Reading a nanobody interface through its mutations

The starting design is a nanobody of 118 residues, modelled against a DUF3168 domain-containing protein from Actinomycetes. It sits across a helix near the start of the target chain, with its CDR2 loop reaching toward a second helix and the loop beyond it.

Target sequence: MKSPDVKAVVMAALRALDVRVVSSRPDDGTKRFVRVVGTGGPGRRERIMQVVQLTISAYDTSTGRAASLAADVDALIRKLPSDQASPVSSIVWATTPQELPDPDTGSPRSVATYQLTATCR

Starting nanobody: ELQLVESGGGLVQAGGSLTVSCAASGFTFSLYLTGWSRQAPGKERELVAYIIFSTITKYEDTVKGRFTISRDNAKNTLYLQMNSLKPEDTAMYYCARDKDVDTDEWYWGQGTQVTVSG

Computed backbone of the complex, before any changes:
Amino acid sequence: MKSPDVKAVVMAALRALDVRVVSSRPDDGTKRFVRVVGTGGPGRRERIMQVVQLTISAYDTSTGRAASLAADVDALIRKLPSDQASPVSSIVWATTPQELPDPDTGSPRSVATYQLTATCR
Amino acid sequence: ELQLVESGGGLVQAGGSLTVSCAASGFTFSLYLTGWSRQAPGKERELVAYIIFSTITKYEDTVKGRFTISRDNAKNTLYLQMNSLKPEDTAMYYCARDKDVDTDEWYWGQGTQVTVSG
């Protein structure tokens, strides 16, 4: 009946990278962080499954460091379906992380989008 | 009513092994990032290892290969197995839980002392 908050679960998992994980860009001078934004998706397909789409942006002080953080993010996301305690059951598709400096701030950033399935309760 | 209670600390000789445990209650254990931090006298607390779910882990570089974090989600218990202990591992070891998403804050317990001699 109750659906997991997949965005919150993914954000909690990403904190295992020892990095600040946020929904909105910090305005306190923090340079290294991961931002997670829900970008839609087809929603619930069946009573017991939901599909979500998350865009995950890795920020750091240089493009090389941001790309490295994005690679760590990508590796962690790909472990989620194989962990029996994880509610994420599959990766439907994902983009390769792309170097895209933040258009508003110029900050180094690598961005990827993931479509995930999660088991509903 | 969140509680984190550490146990299993003690005195051990260099090169030895020790396992510390943390009993957790008051939250849905498997969905939170949990871990161990340590604090030596006169030093700042440092994070040692993290785990979420069953297998998603991260280790501080100086303990990687020697320490193993694990947890039993059915028993709400977090473990740190410490092998090849060195005198510099001497510290108070604290069980920690990430406070919430979008924050950089932690809950921690009262700690268990690990002392490595020799």

Residues are numbered sequentially along each chain, not by an antibody scheme. The binder's L33, Y50 and I52 cover the target between A12 and D18. Binder F53 and I56 meet a largely hydrophobic surface around target L80, while binder S54 and T55 hydrogen-bond to target D83. An acidic CDR3 gathers around the target's R15.

All structures and binding outcomes here are computed rather than measured, and they may be mistaken. Each trial mutates the best design so far, called the reference, and is judged against it.

Trial 1 makes L33->F in CDR1, where the leucine rests against target R15 and A16. Is this predicted to harm or help the complex?

Result: Very harmful. The variant cannot be placed reliably on the target, and the starting design remains the reference. Phenylalanine is hydrophobic too, so the likely problem is how its shape fits against the helix.

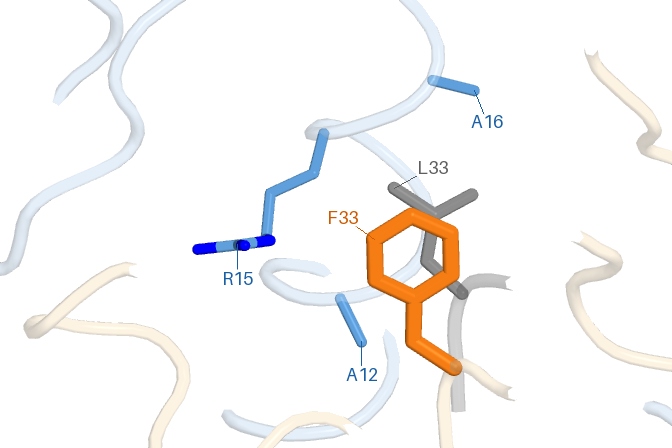
L33->F, with the old side chain in gray, the new one in orange, and target A12, R15 and A16 in blue. Throughout, dashed lines are the polar contacts of just the one model drawn; some don't hold up in repeat predictions, and the text doesn't count them.

Trial 2 combines T55->N in CDR2 with D98->E in CDR3. The threonine touches and hydrogen-bonds to target D83, and the aspartate forms a salt bridge with target R15. Does the pair give better predicted affinity than the reference?

Result: No, much poorer predicted affinity. No dependable binding pose emerges, and neither mutation is kept. Both preserve polarity but move the bonding groups, which may matter, though either could be responsible.

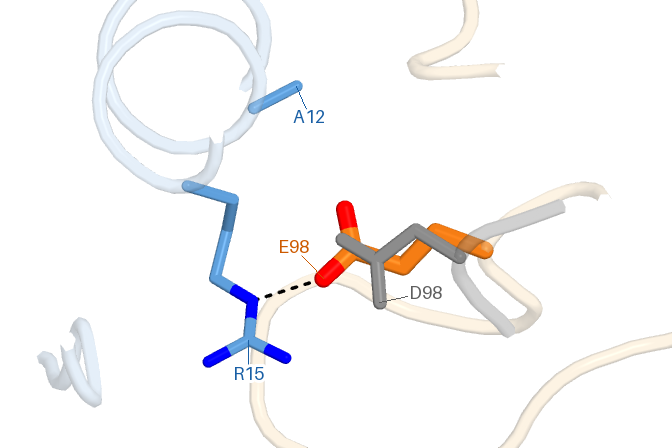
D98->E beside target A12 and R15.

Trial 3 makes D98->T and E105->D in CDR3. Binder D98 pairs with target R15, which binder E105 only grazes. Is this variant expected to hold the target more tightly?

Result: Seemingly not; its modelled grip loosens greatly. Its placement is uncertain, and the reference stands. Threonine cannot form a salt bridge, a plausible cost, but the second mutation may contribute.

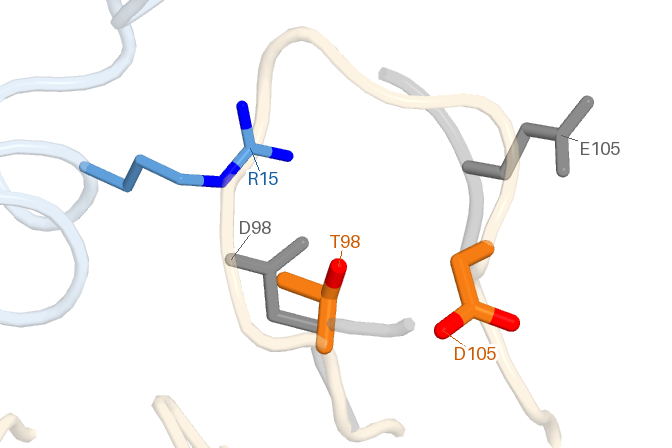
D98->T and E105->D near target R15, with the variant laid onto the earlier design's pose.

Trial 4 makes L31->N in CDR1, where the leucine has only glancing contact with target A12. Does it bring stronger predicted binding than the reference?

Result: Yes, stronger binding is predicted, and this becomes the reference. N31 settles against target V9. Elsewhere, binder V101 gains contact with target A8, and binder F53 loses contact with target A13. A smaller, polar residue may suit this edge better than a leucine with little to bury itself against.

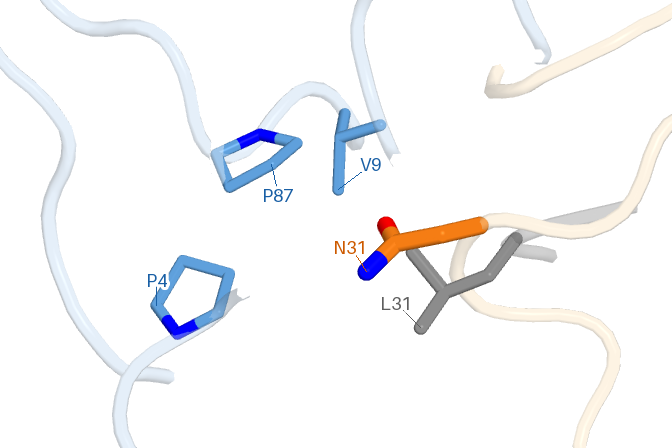
L31->N with target P4, V9 and P87.

Trial 5 makes I52->Y in CDR2, where the isoleucine lies over target A12 and A13. Is it harmful or helpful to the modelled complex?

Result: Strongly harmful in the model, so I52 stays. The tyrosine touches the same alanines, but binder N31 loses target V9, while binder L47, K58 and W106 pick up target D18, L17 and R15, respectively. The bulky ring probably shifts the nanobody into a less favorable position despite those new contacts.

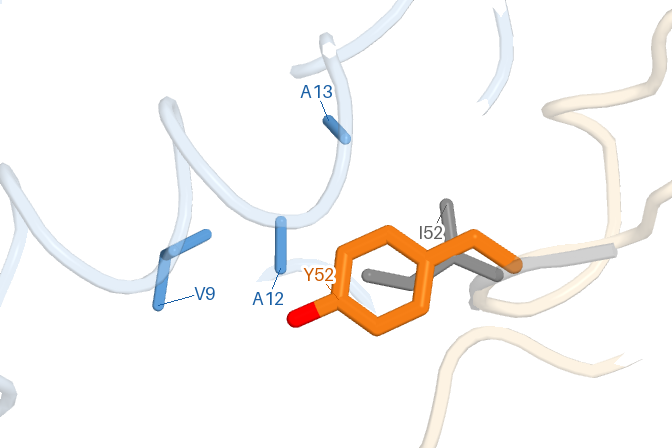
I52->Y with target V9, A12 and A13.

Trial 6 pairs L33->P in CDR1 with V101->Y in CDR3. The leucine contacts target R15 and A16, and the valine contacts target A8 and A12. Does the pair improve on the reference's computed affinity?

Result: No, computed affinity is far poorer. The variant finds no reliable placement, and both mutations are dropped. Proline could distort the backbone and tyrosine could crowd the helix, but their effects cannot be separated here.

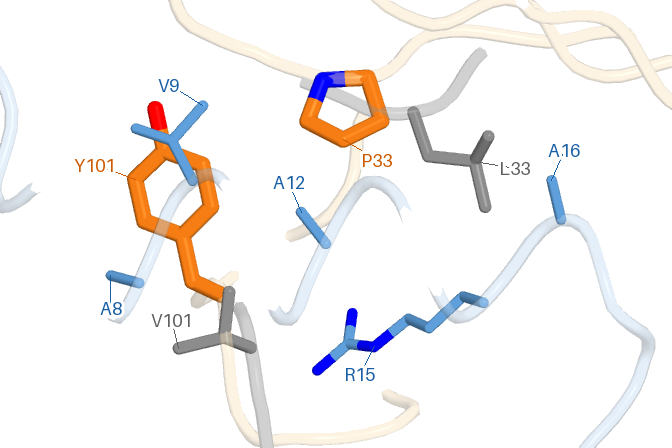
V101->Y and L33->P alongside target A8, V9, A12, R15 and A16.

Trial 7 makes S54->N in CDR2. The serine hydrogen-bonds to target D83 through both backbone and side chain. Is the variant predicted to hold on more tightly?

Result: Seemingly not; its predicted grip stays similar, and the reference keeps S54. Asparagine retains only the backbone bond, suggesting that the serine's hydroxyl adds little.

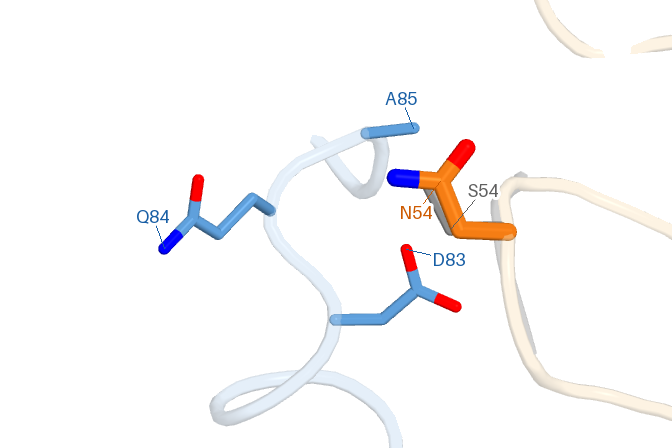
S54->N beside target D83, Q84 and A85.

Trial 8 combines S30->L in CDR1 with F53->Y in CDR2. The serine has no consistent contact with the target, while the phenylalanine nestles among target V9, L80, D83, A85, S86 and P87. Do these mutations strengthen modelled binding?

Result: No, modelled binding weakens, and neither is kept. L30 just brushes target A85. Y53 keeps much of the old packing and hydrogen-bonds to the backbone of target V9, but binder N31 and V101 lose target V9 and A8, respectively. Accommodating a hydroxyl in this mostly nonpolar site may disturb its neighbors, although the leucine cannot be cleared of blame.

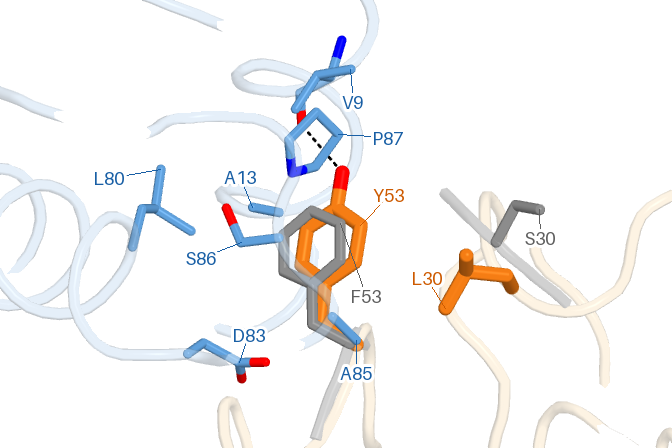
F53->Y and S30->L with target V9, L80, D83 and A85 through P87.

Trial 9 makes K58->N in CDR2 and D102->E in CDR3. The lysine skims target A16, L17 and D18. The aspartate touches target V22 and hydrogen-bonds to the backbone of target S23. Is the pair expected to harm or help the complex?

Result: It is predicted to help, and both mutations enter the reference. N58 lies against target A16 and hydrogen-bonds to its backbone. E102 contacts target M11, V22 and S23, bonding to both the backbone and side chain of that serine. A shorter neutral residue and a longer acid may each fit better, but this trial alone cannot divide the credit.

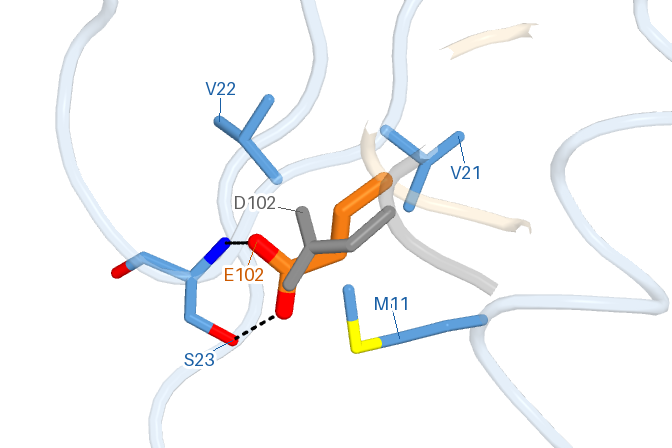
D102->E with target M11, V21, V22 and S23.

Trial 10 makes T55->Y in CDR2, where the threonine's backbone and side chain both hydrogen-bond to target D83. Does it give better predicted affinity than the reference?

Result: No, predicted affinity is poorer, so T55 stays. Tyrosine touches target S82 and D83 and hydrogen-bonds to S82, but keeps only the backbone bond to D83. Binder E102 also loses its packing against target S23. The short hydroxyl's bond to D83 may be worth more than the ring's new contacts.

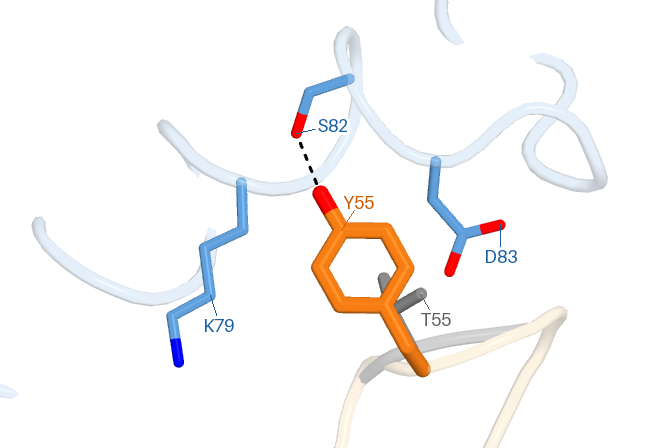
T55->Y near target K79, S82 and D83.

Trial 11 makes V101->E in CDR3. In the current reference, the valine rests against target M11, A12 and R15, and its backbone hydrogen-bonds to R15. Does the variant hold the target more tightly in the model?

Result: Seemingly yes; its modelled grip tightens, and it becomes the reference. E101 itself makes only faint contact with target R15, whose salt bridge with binder D104 gives way to one with binder D100. The contacts do not clearly explain the gain, though the more acidic loop may arrange itself better around the arginine.

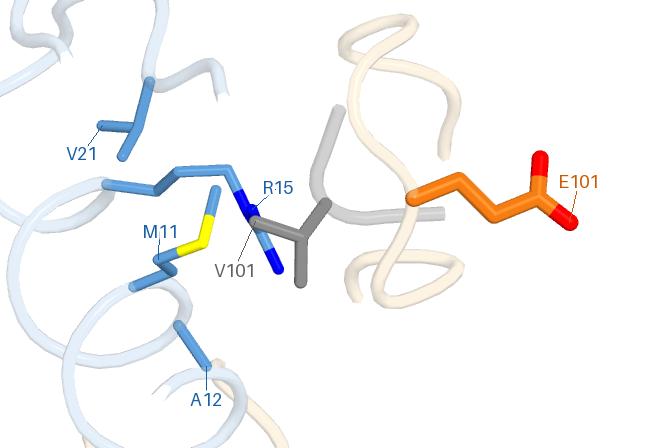
V101->E with target M11, A12, R15 and V21.

Trial 12 makes E102->D, restoring the starting residue at this CDR3 position. The glutamate contacts target M11, V22 and S23, with hydrogen bonds to S23 and, through its own backbone, to target R20. Does the mutation bring stronger computed binding?

Result: No, computed binding weakens, and E102 stays. Aspartate keeps target V22 and the bond to the S23 backbone, and gains a salt bridge with target R15, but gives up the other contacts. Binder D98 also loses its packing against R15. Since the charge is unchanged, glutamate's extra reach is the likely advantage.

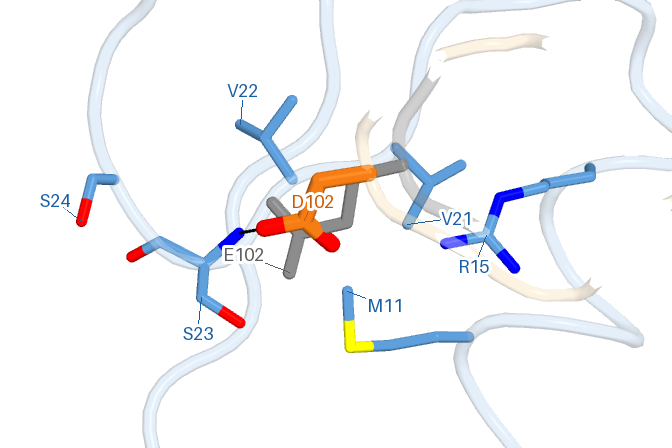
E102->D with target M11, R15 and V21 through S24.

Trial 13 makes F53->I in CDR2, replacing the ring that sits between target V9, L80 and the loop from D83 to P87. Is it predicted to be harmful or helpful?

Result: Very harmful to the predicted complex, which has no trustworthy pose. F53 stays. A smaller, branched side chain probably cannot fill the space that the flat ring occupies.

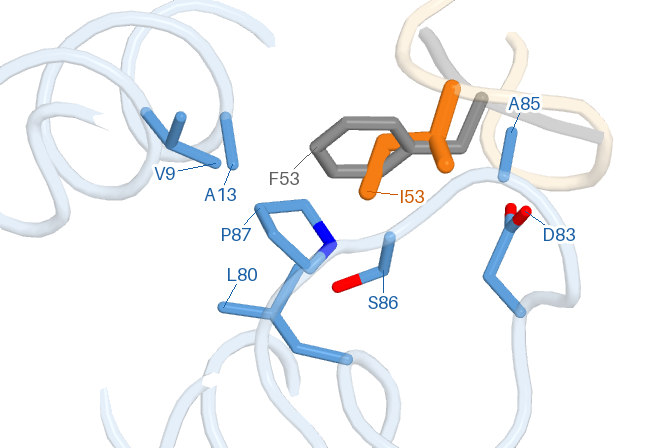
F53->I among target V9, A13, L80, D83 and A85 through P87.

Trial 14 makes N58->D in CDR2, where the asparagine touches target A16 and hydrogen-bonds to its backbone. Is affinity expected to exceed that of the reference?

Result: No, expected affinity is much poorer. The binding pose becomes uncertain, and N58 is retained. Aspartate's side chain cannot donate a hydrogen bond to a backbone carbonyl, and it would put negative charge near target D18. Either could explain the loss.

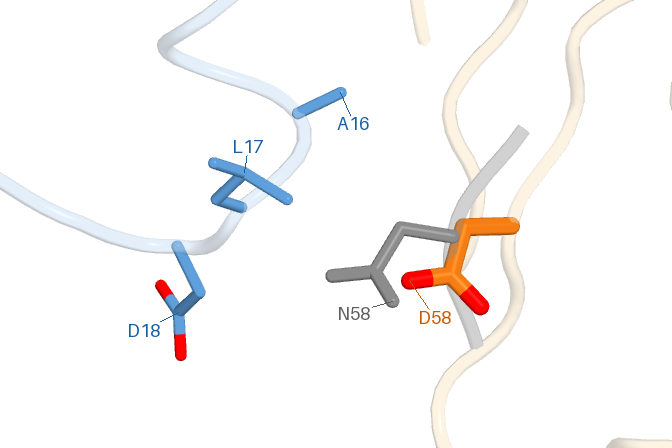
N58->D beside target A16, L17 and D18.

Trial 15 makes L33->I in CDR1, exchanging the leucine against target R15 and A16 for its isomer. Is this variant predicted to grip more tightly?

Result: Seemingly not; its predicted grip loosens sharply, with no reliable placement on the target. L33 stays. Size and hydrophobicity hardly change, which suggests that even the position of the branch matters here.

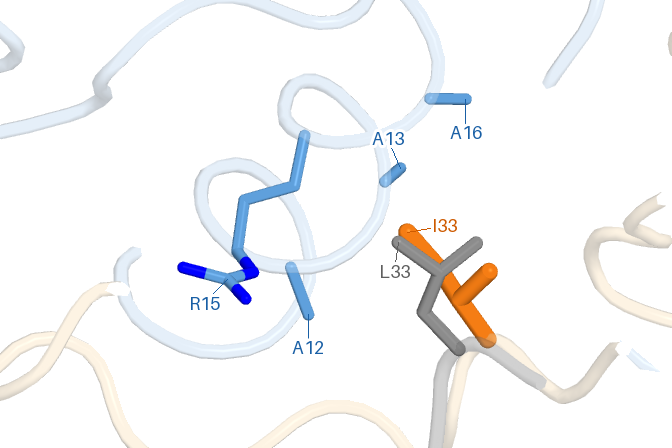
L33->I with target A12, A13, R15 and A16.

Trial 16 makes I52->W and F53->W in CDR2. The isoleucine covers target A12 and A13, and the phenylalanine meets target V9, L80, D83 and A85 through P87. Does the pair bring stronger predicted binding than the reference?

Result: No, predicted binding weakens greatly. No convincing pose is found, and the reference is unchanged. Adjacent tryptophans are probably too bulky for this surface, though neither is tested alone.

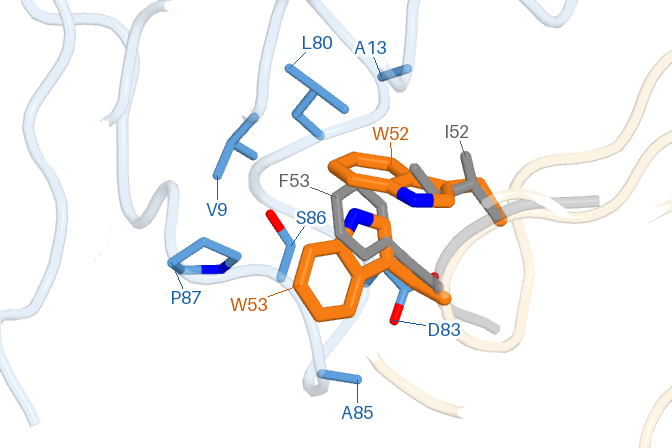
F53->W and I52->W with target V9, A13, L80, D83 and A85 through P87.

The best design overall is the one from trial 11, carrying L31->N, K58->N, V101->E and D102->E. It is predicted to bind far better than the starting design, and its interface is modelled with confidence.

Final nanobody: ELQLVESGGGLVQAGGSLTVSCAASGFTFSNYLTGWSRQAPGKERELVAYIIFSTITNYEDTVKGRFTISRDNAKNTLYLQMNSLKPEDTAMYYCARDKDEETDEWYWGQGTQVTVSG

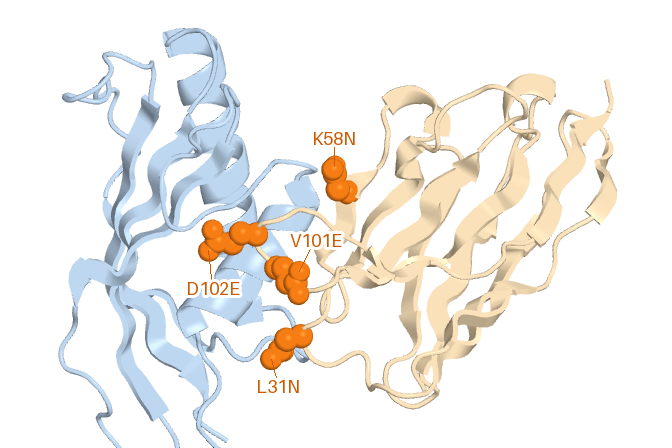
The whole final complex, with the target in pale blue, the binder in pale orange and the side chains that differ from the start as orange spheres.

Against this target, the predictions favor a closely fitted hydrophobic center: binder L33 against target R15 and A16, binder I52 over target A12 and A13, and binder F53 between target V9, L80 and the nearby loop. Binder Y50 and I56 add contacts around target D18 and L80, respectively, though neither is varied here.

Around that center, they favor compact polar side chains on the binder: asparagine at 31, a neutral asparagine at 58 for the backbone of target A16, and threonine at 55 for target D83. Position 54 accepts serine or asparagine. In CDR3 they favor acids, with D98 and D100 pairing with target R15, glutamate over valine at 101, and a glutamate at 102 long enough to engage target M11 and S23.

The changes to avoid in the binder, on these predictions, are aromatic rings at 33, 52 or 55, isoleucine at 33 or 53, and negative charge at 58. Replacing D98 also looks risky, although it is only changed alongside other mutations. Even a substitution that seems conservative can be costly when it alters a side chain's reach, branching or ability to donate a hydrogen bond.